# Editing a minibinder against a LuxR-type HTH protein

The target was an HTH luxR-type domain-containing protein from Flavobacteriales.

Target sequence: MGLIKDKENVIKQKNLERDKLKQKLNVAFDEVISLAKENDASFLIRFQEVYPKVCEKLLEVNPKLVNTELSLCAMIWLNFSSKNIAQYTHVQPKTVQTKKYRLRKKLDLPEGTNLYVWIKNL

Starting minibinder: SRRASLLLQLELAQDHYDSLMFVYGPMLKQTAKDLAKTGDKEEAARKAKETYAKMAQTTKDHKATAKSIRDKLAQ

A model of the two together, with the target as the first chain:
């Protein structure tokens, strides 16, 4: 087995490990999306297991954020629109807009801040 | 896909615009409440003018953002 063959084997093994990691993340992402769409009570817990830093950083900004507010942030981080969130959580779109308004105030954000951009950049 | 990503960006841009416009109603209502309490007509006019300017700028920014995304979709 020559040096070129050894390098080829190392690259192949690294690619296989990278592909396995990508598949695990894809499965976990799909599970989190499904829990959100089902309005499942385990959504926030599972989201925190897969993406632990998002809620950690949110609680650094405001440690008084409660689970319903963190769930809203999680859905925003997942790029669900107000219409989607209203549909999945069985409220009117206006209710989601009120919750977003209160969330902006609780996070002490300027009124023009794009909440989706801000949360994605945590 | 690139197209799906751009369509999502457009939907979220519309959602952001709707969220900001939802805020300006309560701001105008608060200005009216402050006027009723203080009688300061000049301050109330200044605040309302400021809120309407924010609404106009928000609409202008949204139109520019939406145009940019639509131009990319046409490529």
């Amino acid at each position: 087995m020559g040096l070129i063959k050894d390098k080829e084997n190392v690259i192949k093994q690294k690619n296989l490990e990278r592909d396995k990691l990508k598949q695990k993340l894809n499965v976990a992402f799909d599970e989190v999306i499904s829990l959100a769409k089902e309005n499942d009570a385990s959504f926030l817990i599972r989201f925190q297991e897969v993406y632990p830093k998002v809620c950690e950083k949110l609680l650094e900004v405001n440690p008084k954020l409660v689970n319903t507010e963190l769930s809203l942030c999680a859905m925003i981080w997942l790029n669900f629109s107000s219409k989607n969130i209203a549909q999945y959580t069985h409220v009117q779109p206006k209710t989601v807009q009120t919750k977003k308004y209160r969330l902006r105030k609780k996070l002490d954000l300027p009124e023009g801040t794009n909440l989706y951009v801000w949360i994605k950049n945590l | 896909s690139r197209r799906a990503s751009l369509l999502l960006q457009l939907e979220l841009a519309q959602d952001h615009y709707d969220s900001l416009m939802f805020v300006y109603g309560p701001m105008l209502k608060q200005t009216a409440k402050d006027l009723a309490k203080t009688g300061d007509k000049e301050e109330a006019a200044r605040k309302a003018k400021e809120t309407y300017a924010k609404m106009a700028q928000t609409t202008k920014d949204h139109k520019a953002t939406a145009k940019s995304i639509r131009d990319k979709l046409a490529q």

All structures and binding effects described here were predicted by computer, not measured in a laboratory.

(1) Leu8 to Met, Phe22 to Leu and Lys54 to Glu were predicted to weaken binding greatly against the starting design, the first template (the best design so far). Phe22 had rested against the target's Lys94, Gln97 and Thr98, while Lys54, on the binder's second helix, formed a salt bridge with target Glu111. The variant had no reliable pose, perhaps from losing the ring, reversing the charge, or both.

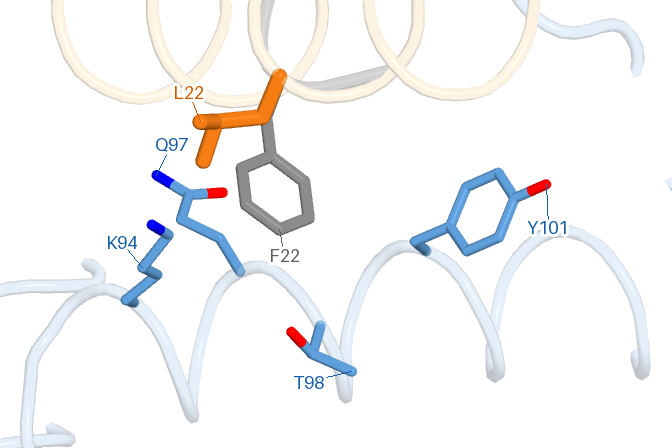
Phe22 to Leu, overlaid on the earlier pose near target Lys94, Gln97 and Thr98, with the old side chain gray, the new orange and target residues blue. Dashes in these pictures mark polar contacts in a single prediction; the text counts only contacts that most of the models share.

(2) Leu20 to Tyr, alone, made the modelled interaction much weaker. This first-helix leucine had lain against target Gly112, and with tyrosine the binder could not be placed confidently. Glycine lets neighbours approach its backbone closely, so there may have been no room for a rigid ring.

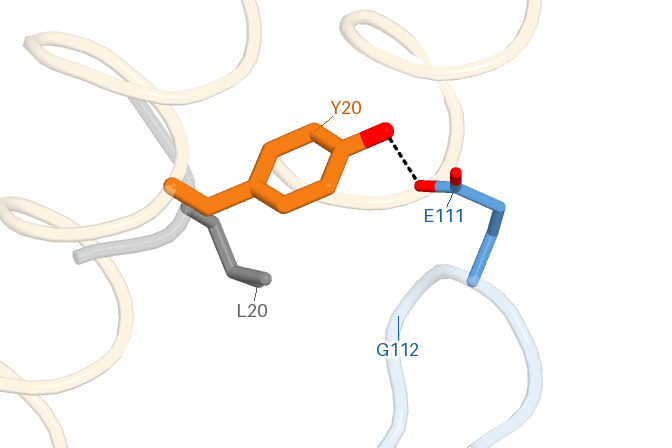
Leu20 to Tyr beside target Glu111 and Gly112.

(3) Asp15 to Leu, Ser19 to Leu and Val23 to Tyr were expected to hurt badly. Asp15 had hydrogen-bonded to target Ser82 and paired with target Lys100, Ser19 had bonded to target Gln97, and Val23 had touched target Tyr101. Leucine side chains cannot make those polar bonds, which may explain why no convincing complex emerged.

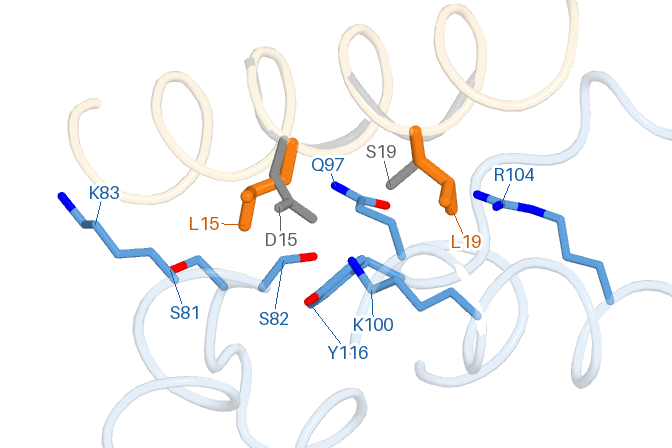
Asp15 to Leu and Ser19 to Leu, overlaid on the earlier pose near target Ser82, Gln97 and Lys100.

(4) With Leu12 to Asn, Asp15 to Leu and Met27 to Ile, the design was far less likely to bind, by the model. Besides removing the aspartate, this variant put a polar group where Leu12 had nestled among the target's Asn79, Ser81 and Tyr116. Its pose was uncertain, and no single edit could be blamed.

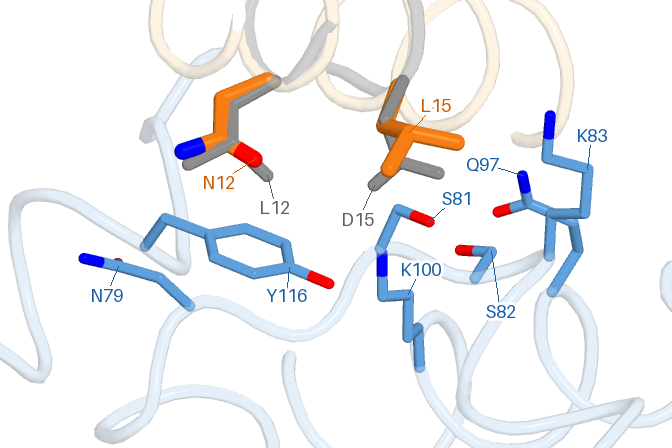
Asp15 to Leu and Leu12 to Asn, overlaid on the earlier pose near target Asn79, Lys100 and Tyr116.

(5) Leu8 to Ser, Leu12 to Val and Asp15 to Lys sharply weakened predicted binding and left no dependable pose. The new lysine would have faced target Lys100, plausibly turning attraction into repulsion, while the two shortened side chains offered less surface to target Asn79.

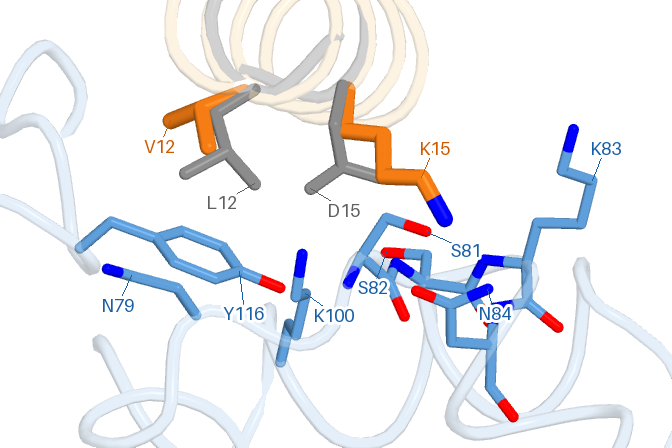
Asp15 to Lys and Leu12 to Val, overlaid on the earlier pose near target Ser81, Lys100 and Tyr116.

(6) Glu11 to Arg was expected to hurt severely. Glu11 had touched target Ser81 and hydrogen-bonded to it. Arginine's broad, branched tip may have fitted poorly there, but without a trustworthy pose the cause stayed unclear.

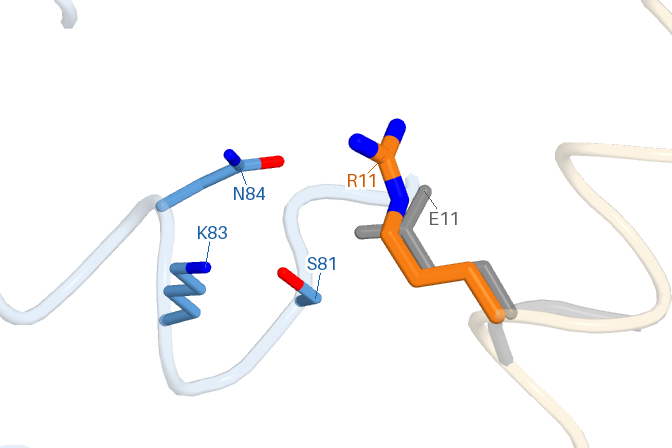
Glu11 to Arg beside target Ser81, Lys83 and Asn84.

(7) Ser19 to Asp, Leu20 to Met and Tyr52 to Arg made the modelled interaction stronger, and all three entered the template. Position 19 traded a hydrogen bond with target Gln97 for salt bridges with target Lys100 and Arg104. Met20 touched target Gly112 and Arg104, while position 52 made no lasting contact before or after. An acid meeting two basic residues was the likeliest reason, though it was not tested alone.

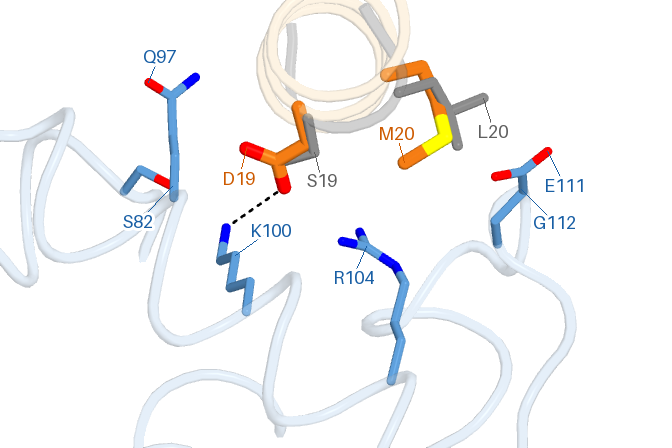
Ser19 to Asp and Leu20 to Met near target Lys100, Arg104 and Gly112.

(8) Glu11 to Leu, His16 to Gln and Phe22 to Gln were predicted to weaken binding greatly. Glu11 only grazed the target in this template, but His16 lay against target Asn114 and Phe22 covered the target helix around Gln97. Losing both rings may explain why the variant found no clear placement.

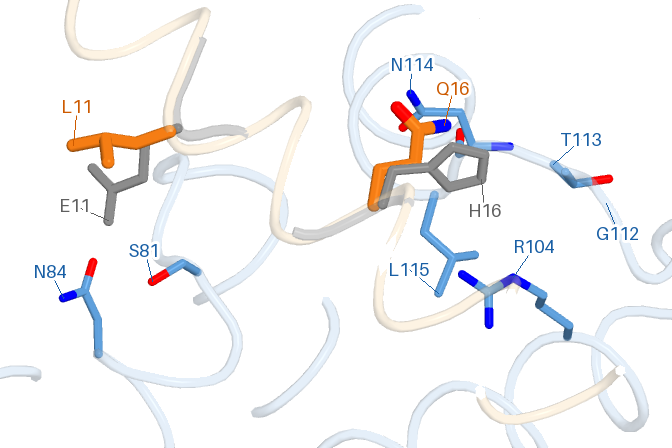
His16 to Gln and Glu11 to Leu, overlaid on the earlier pose near target Asn114 and Ser81.

(9) Pro26 to Gln was predicted to strengthen binding and was carried forward. Proline had made no steady contact, whereas glutamine leaned on target Tyr101, which the binder's Phe22 now reached too. Proline also lacks the backbone hydrogen that helices use for bonding, so replacing it may have steadied the first helix.

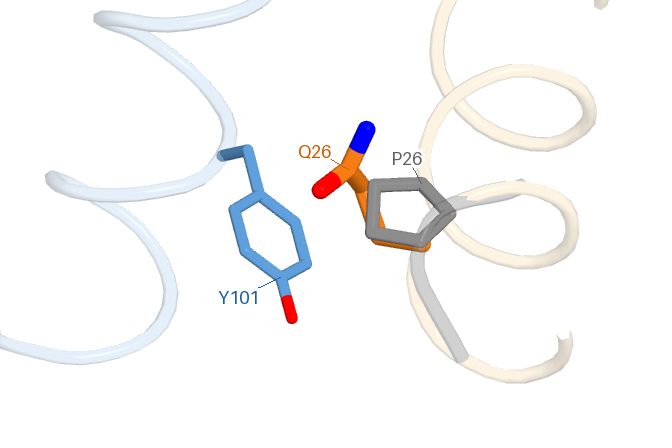
Pro26 to Gln beside target Tyr101, with the old binder overlaid on the new pose.

(10) After Asp15 to His, Phe22 to Ser and Lys54 to Asn, the modelled interaction got far weaker, with no credible pose. The edits removed the charged partners of target Lys100 and Glu111 along with the ring beside target Tyr101, probably undermining several parts of the interface at once.

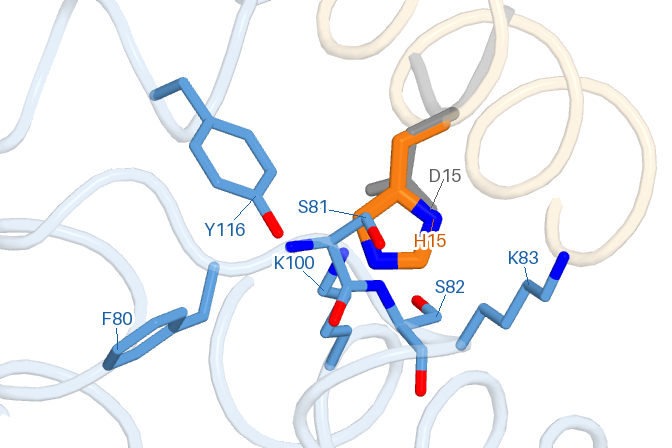
Asp15 to His, overlaid on the earlier pose near target Ser82, Lys100 and Tyr116.

(11) Leu8 to Lys, Glu11 to Ala and Tyr24 to Asp left the design much less likely to bind, by the model. Lys8 gained a hydrogen bond to the backbone of target Asn79, but Ala11 lost the one to target Ser81. Where Tyr24 had rested on target Glu111, aspartate brought a like charge close, probably causing repulsion.

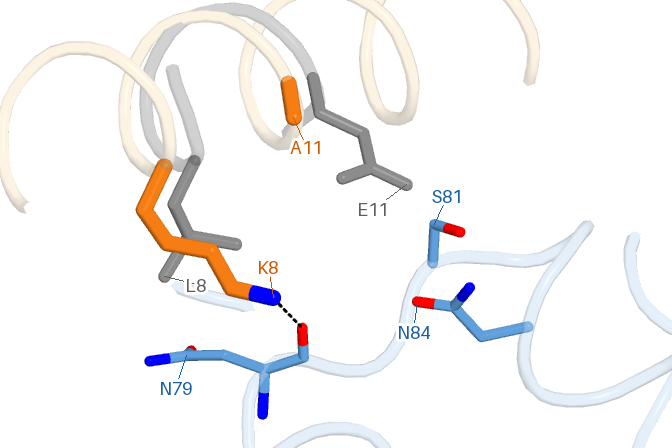
Leu8 to Lys and Glu11 to Ala near target Asn79 and Ser81.

(12) Leu8 to Phe, Asp19 to Glu and Lys54 to Met were expected to hurt greatly. Phe8 settled against target Asn79 and Glu19 bridged target Lys100 and Arg104, but Met54 gave up the salt bridge to target Glu111. Leu12 also lost its contact with target Tyr116, and Asp15 its hydrogen bond to that residue. These losses apparently outweighed the gains.

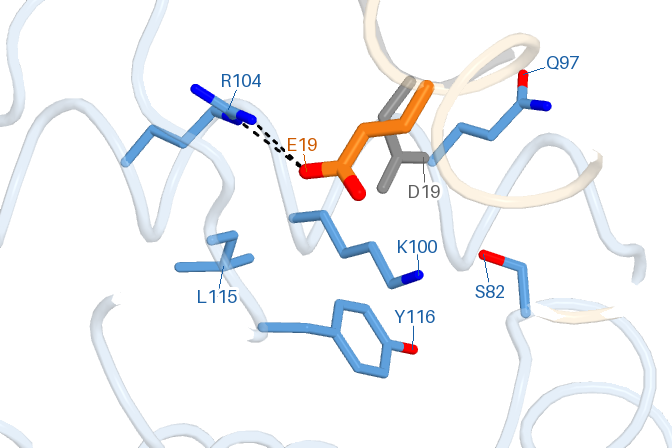
Asp19 to Glu near target Lys100, Arg104 and Leu115.

(13) Ala36 to Lys left predicted binding about the same, so the template kept alanine. Neither side chain made steady contact with the target, suggesting that this first-helix position lay outside the interface.

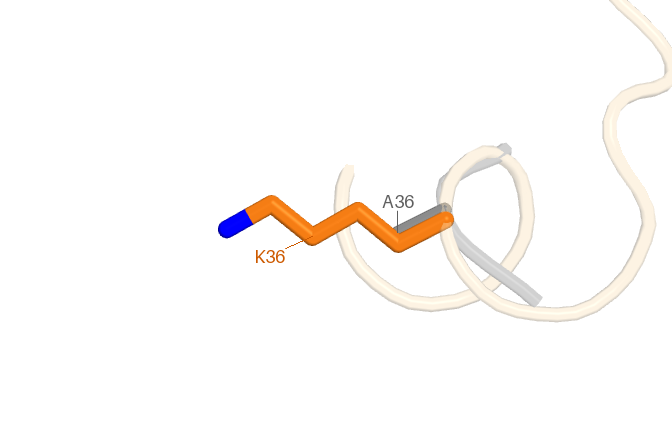
Ala36 to Lys, with no target residue near enough to draw.

(14) With Glu11 to Gln, Gln26 to Phe and Lys54 to Arg, the modelled interaction got weaker. Arg54 preserved the salt bridge to target Glu111, so the cost may have arisen elsewhere: Gln11 lost the hydrogen bond to target Ser81, and Phe26, despite its ring, did not stay against target Tyr101.

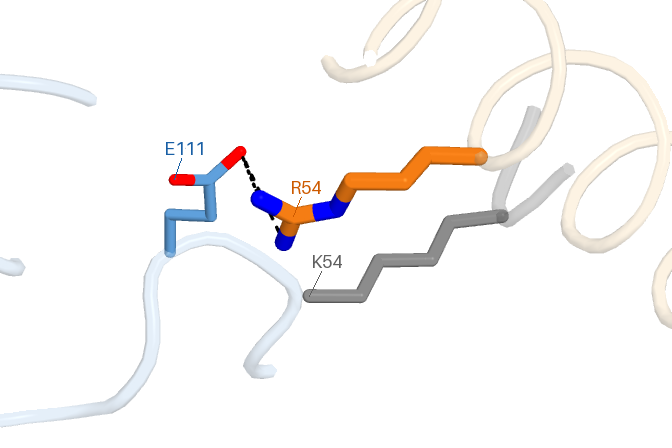
Lys54 to Arg beside target Glu111.

(15) Leu12 to Met, Gln26 to Val and Met27 to Trp were predicted to weaken binding. Met12 kept leucine's contacts and Trp27 hydrogen-bonded to target Tyr101, but Val26 lost touch with that tyrosine, and Glu11 let go of target Ser81. Valine's poor fit to helices may have added to the cost.

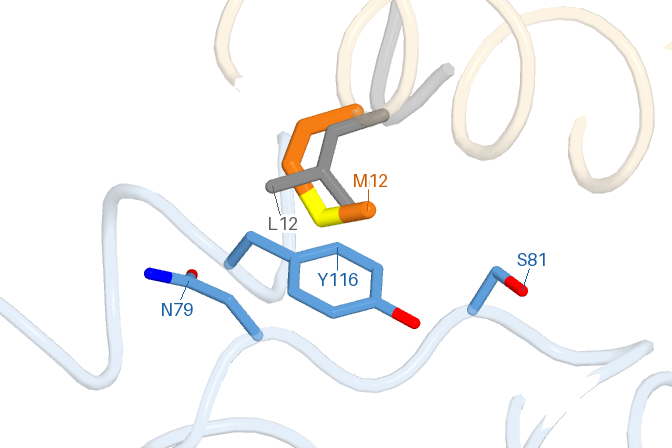
Leu12 to Met among target Asn79, Ser81 and Tyr116.

(16) Leu12 to Val, Phe22 to Tyr and Tyr24 to Glu made binding far less likely, by the model. Val12 no longer reached target Ser81, Tyr22 lost target Lys94 and Thr98, and Glu24 did not hold the contact with target Glu111, another acid. Thinner packing at all three sites could explain the drop.

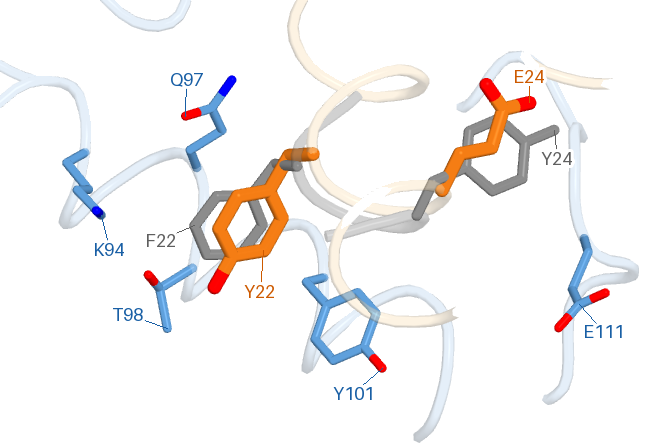
Phe22 to Tyr and Tyr24 to Glu near target Gln97, Tyr101 and Glu111.

(17) Glu11 to Tyr, Asp19 to Gln and Phe22 to Gln were expected to hurt badly, and the pose became unreliable. Neutral glutamine could not reproduce the salt bridge from Asp19 to target Lys100, and probably replaced little of the broad surface that Phe22 had offered.

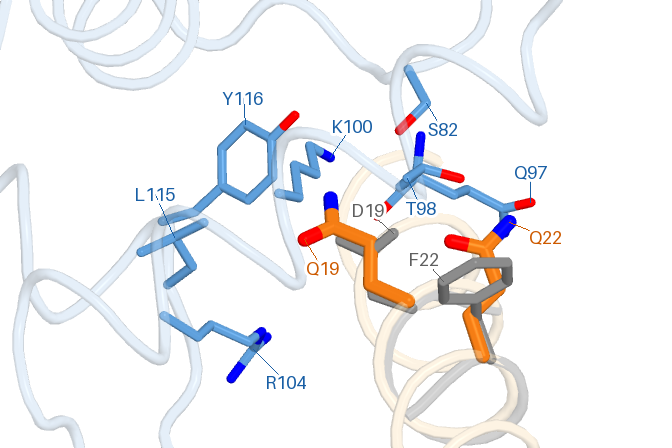
Asp19 to Gln and Phe22 to Gln, overlaid on the earlier pose near target Gln97, Thr98 and Lys100.

(18) Glu11 to Lys, Met20 to Leu and Met27 to Gln strengthened the modelled interaction and were kept. Lys11 hydrogen-bonded to target Asn84 in place of target Ser81, the restored Leu20 stayed against target Gly112, and Gln27 turned simple contact with target Glu111 into a hydrogen bond. Either new bond may have helped. The result also suggested that positive charge alone did not explain arginine's earlier showing at position 11.

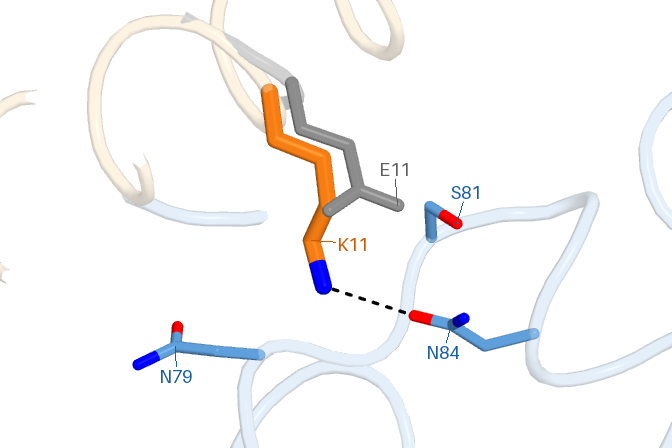
Glu11 to Lys near target Ser81 and Asn84.

That last variant was the best overall, and was predicted to bind far more strongly than the start. It carried Glu11 to Lys, Ser19 to Asp, Pro26 to Gln, Met27 to Gln and Tyr52 to Arg.

Final minibinder: SRRASLLLQLKLAQDHYDDLMFVYGQQLKQTAKDLAKTGDKEEAARKAKETRAKMAQTTKDHKATAKSIRDKLAQ

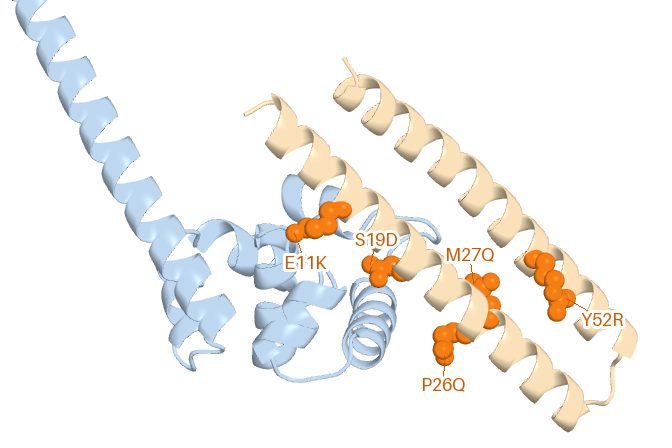
The final complex, with the target pale blue, the binder pale orange and side chains that differ from the start as orange spheres.

Against this target, the predictions favored a first helix with aspartates at binder positions 15 and 19, facing target Lys100. Around them, the best design kept Leu12 against target Asn79 and Tyr116, His16 against target Asn114, Leu20 against target Gly112, and Phe22 across the target helix from Lys94 to Tyr101. Glutamine suited position 26, the only predicted gain traced to a single edit. Target Glu111 was best met by the binder's Tyr24, a hydrogen-bond donor at 27 and a positive side chain at 54, while Lys11 supplied a donor for target Asn84.

The predictions argued most directly against tyrosine at binder position 20 and arginine at 11. They also disfavored replacing Asp15 or Phe22, placing acids at 24 or 54, and putting phenylalanine or valine at 26, although those changes were only seen alongside other edits.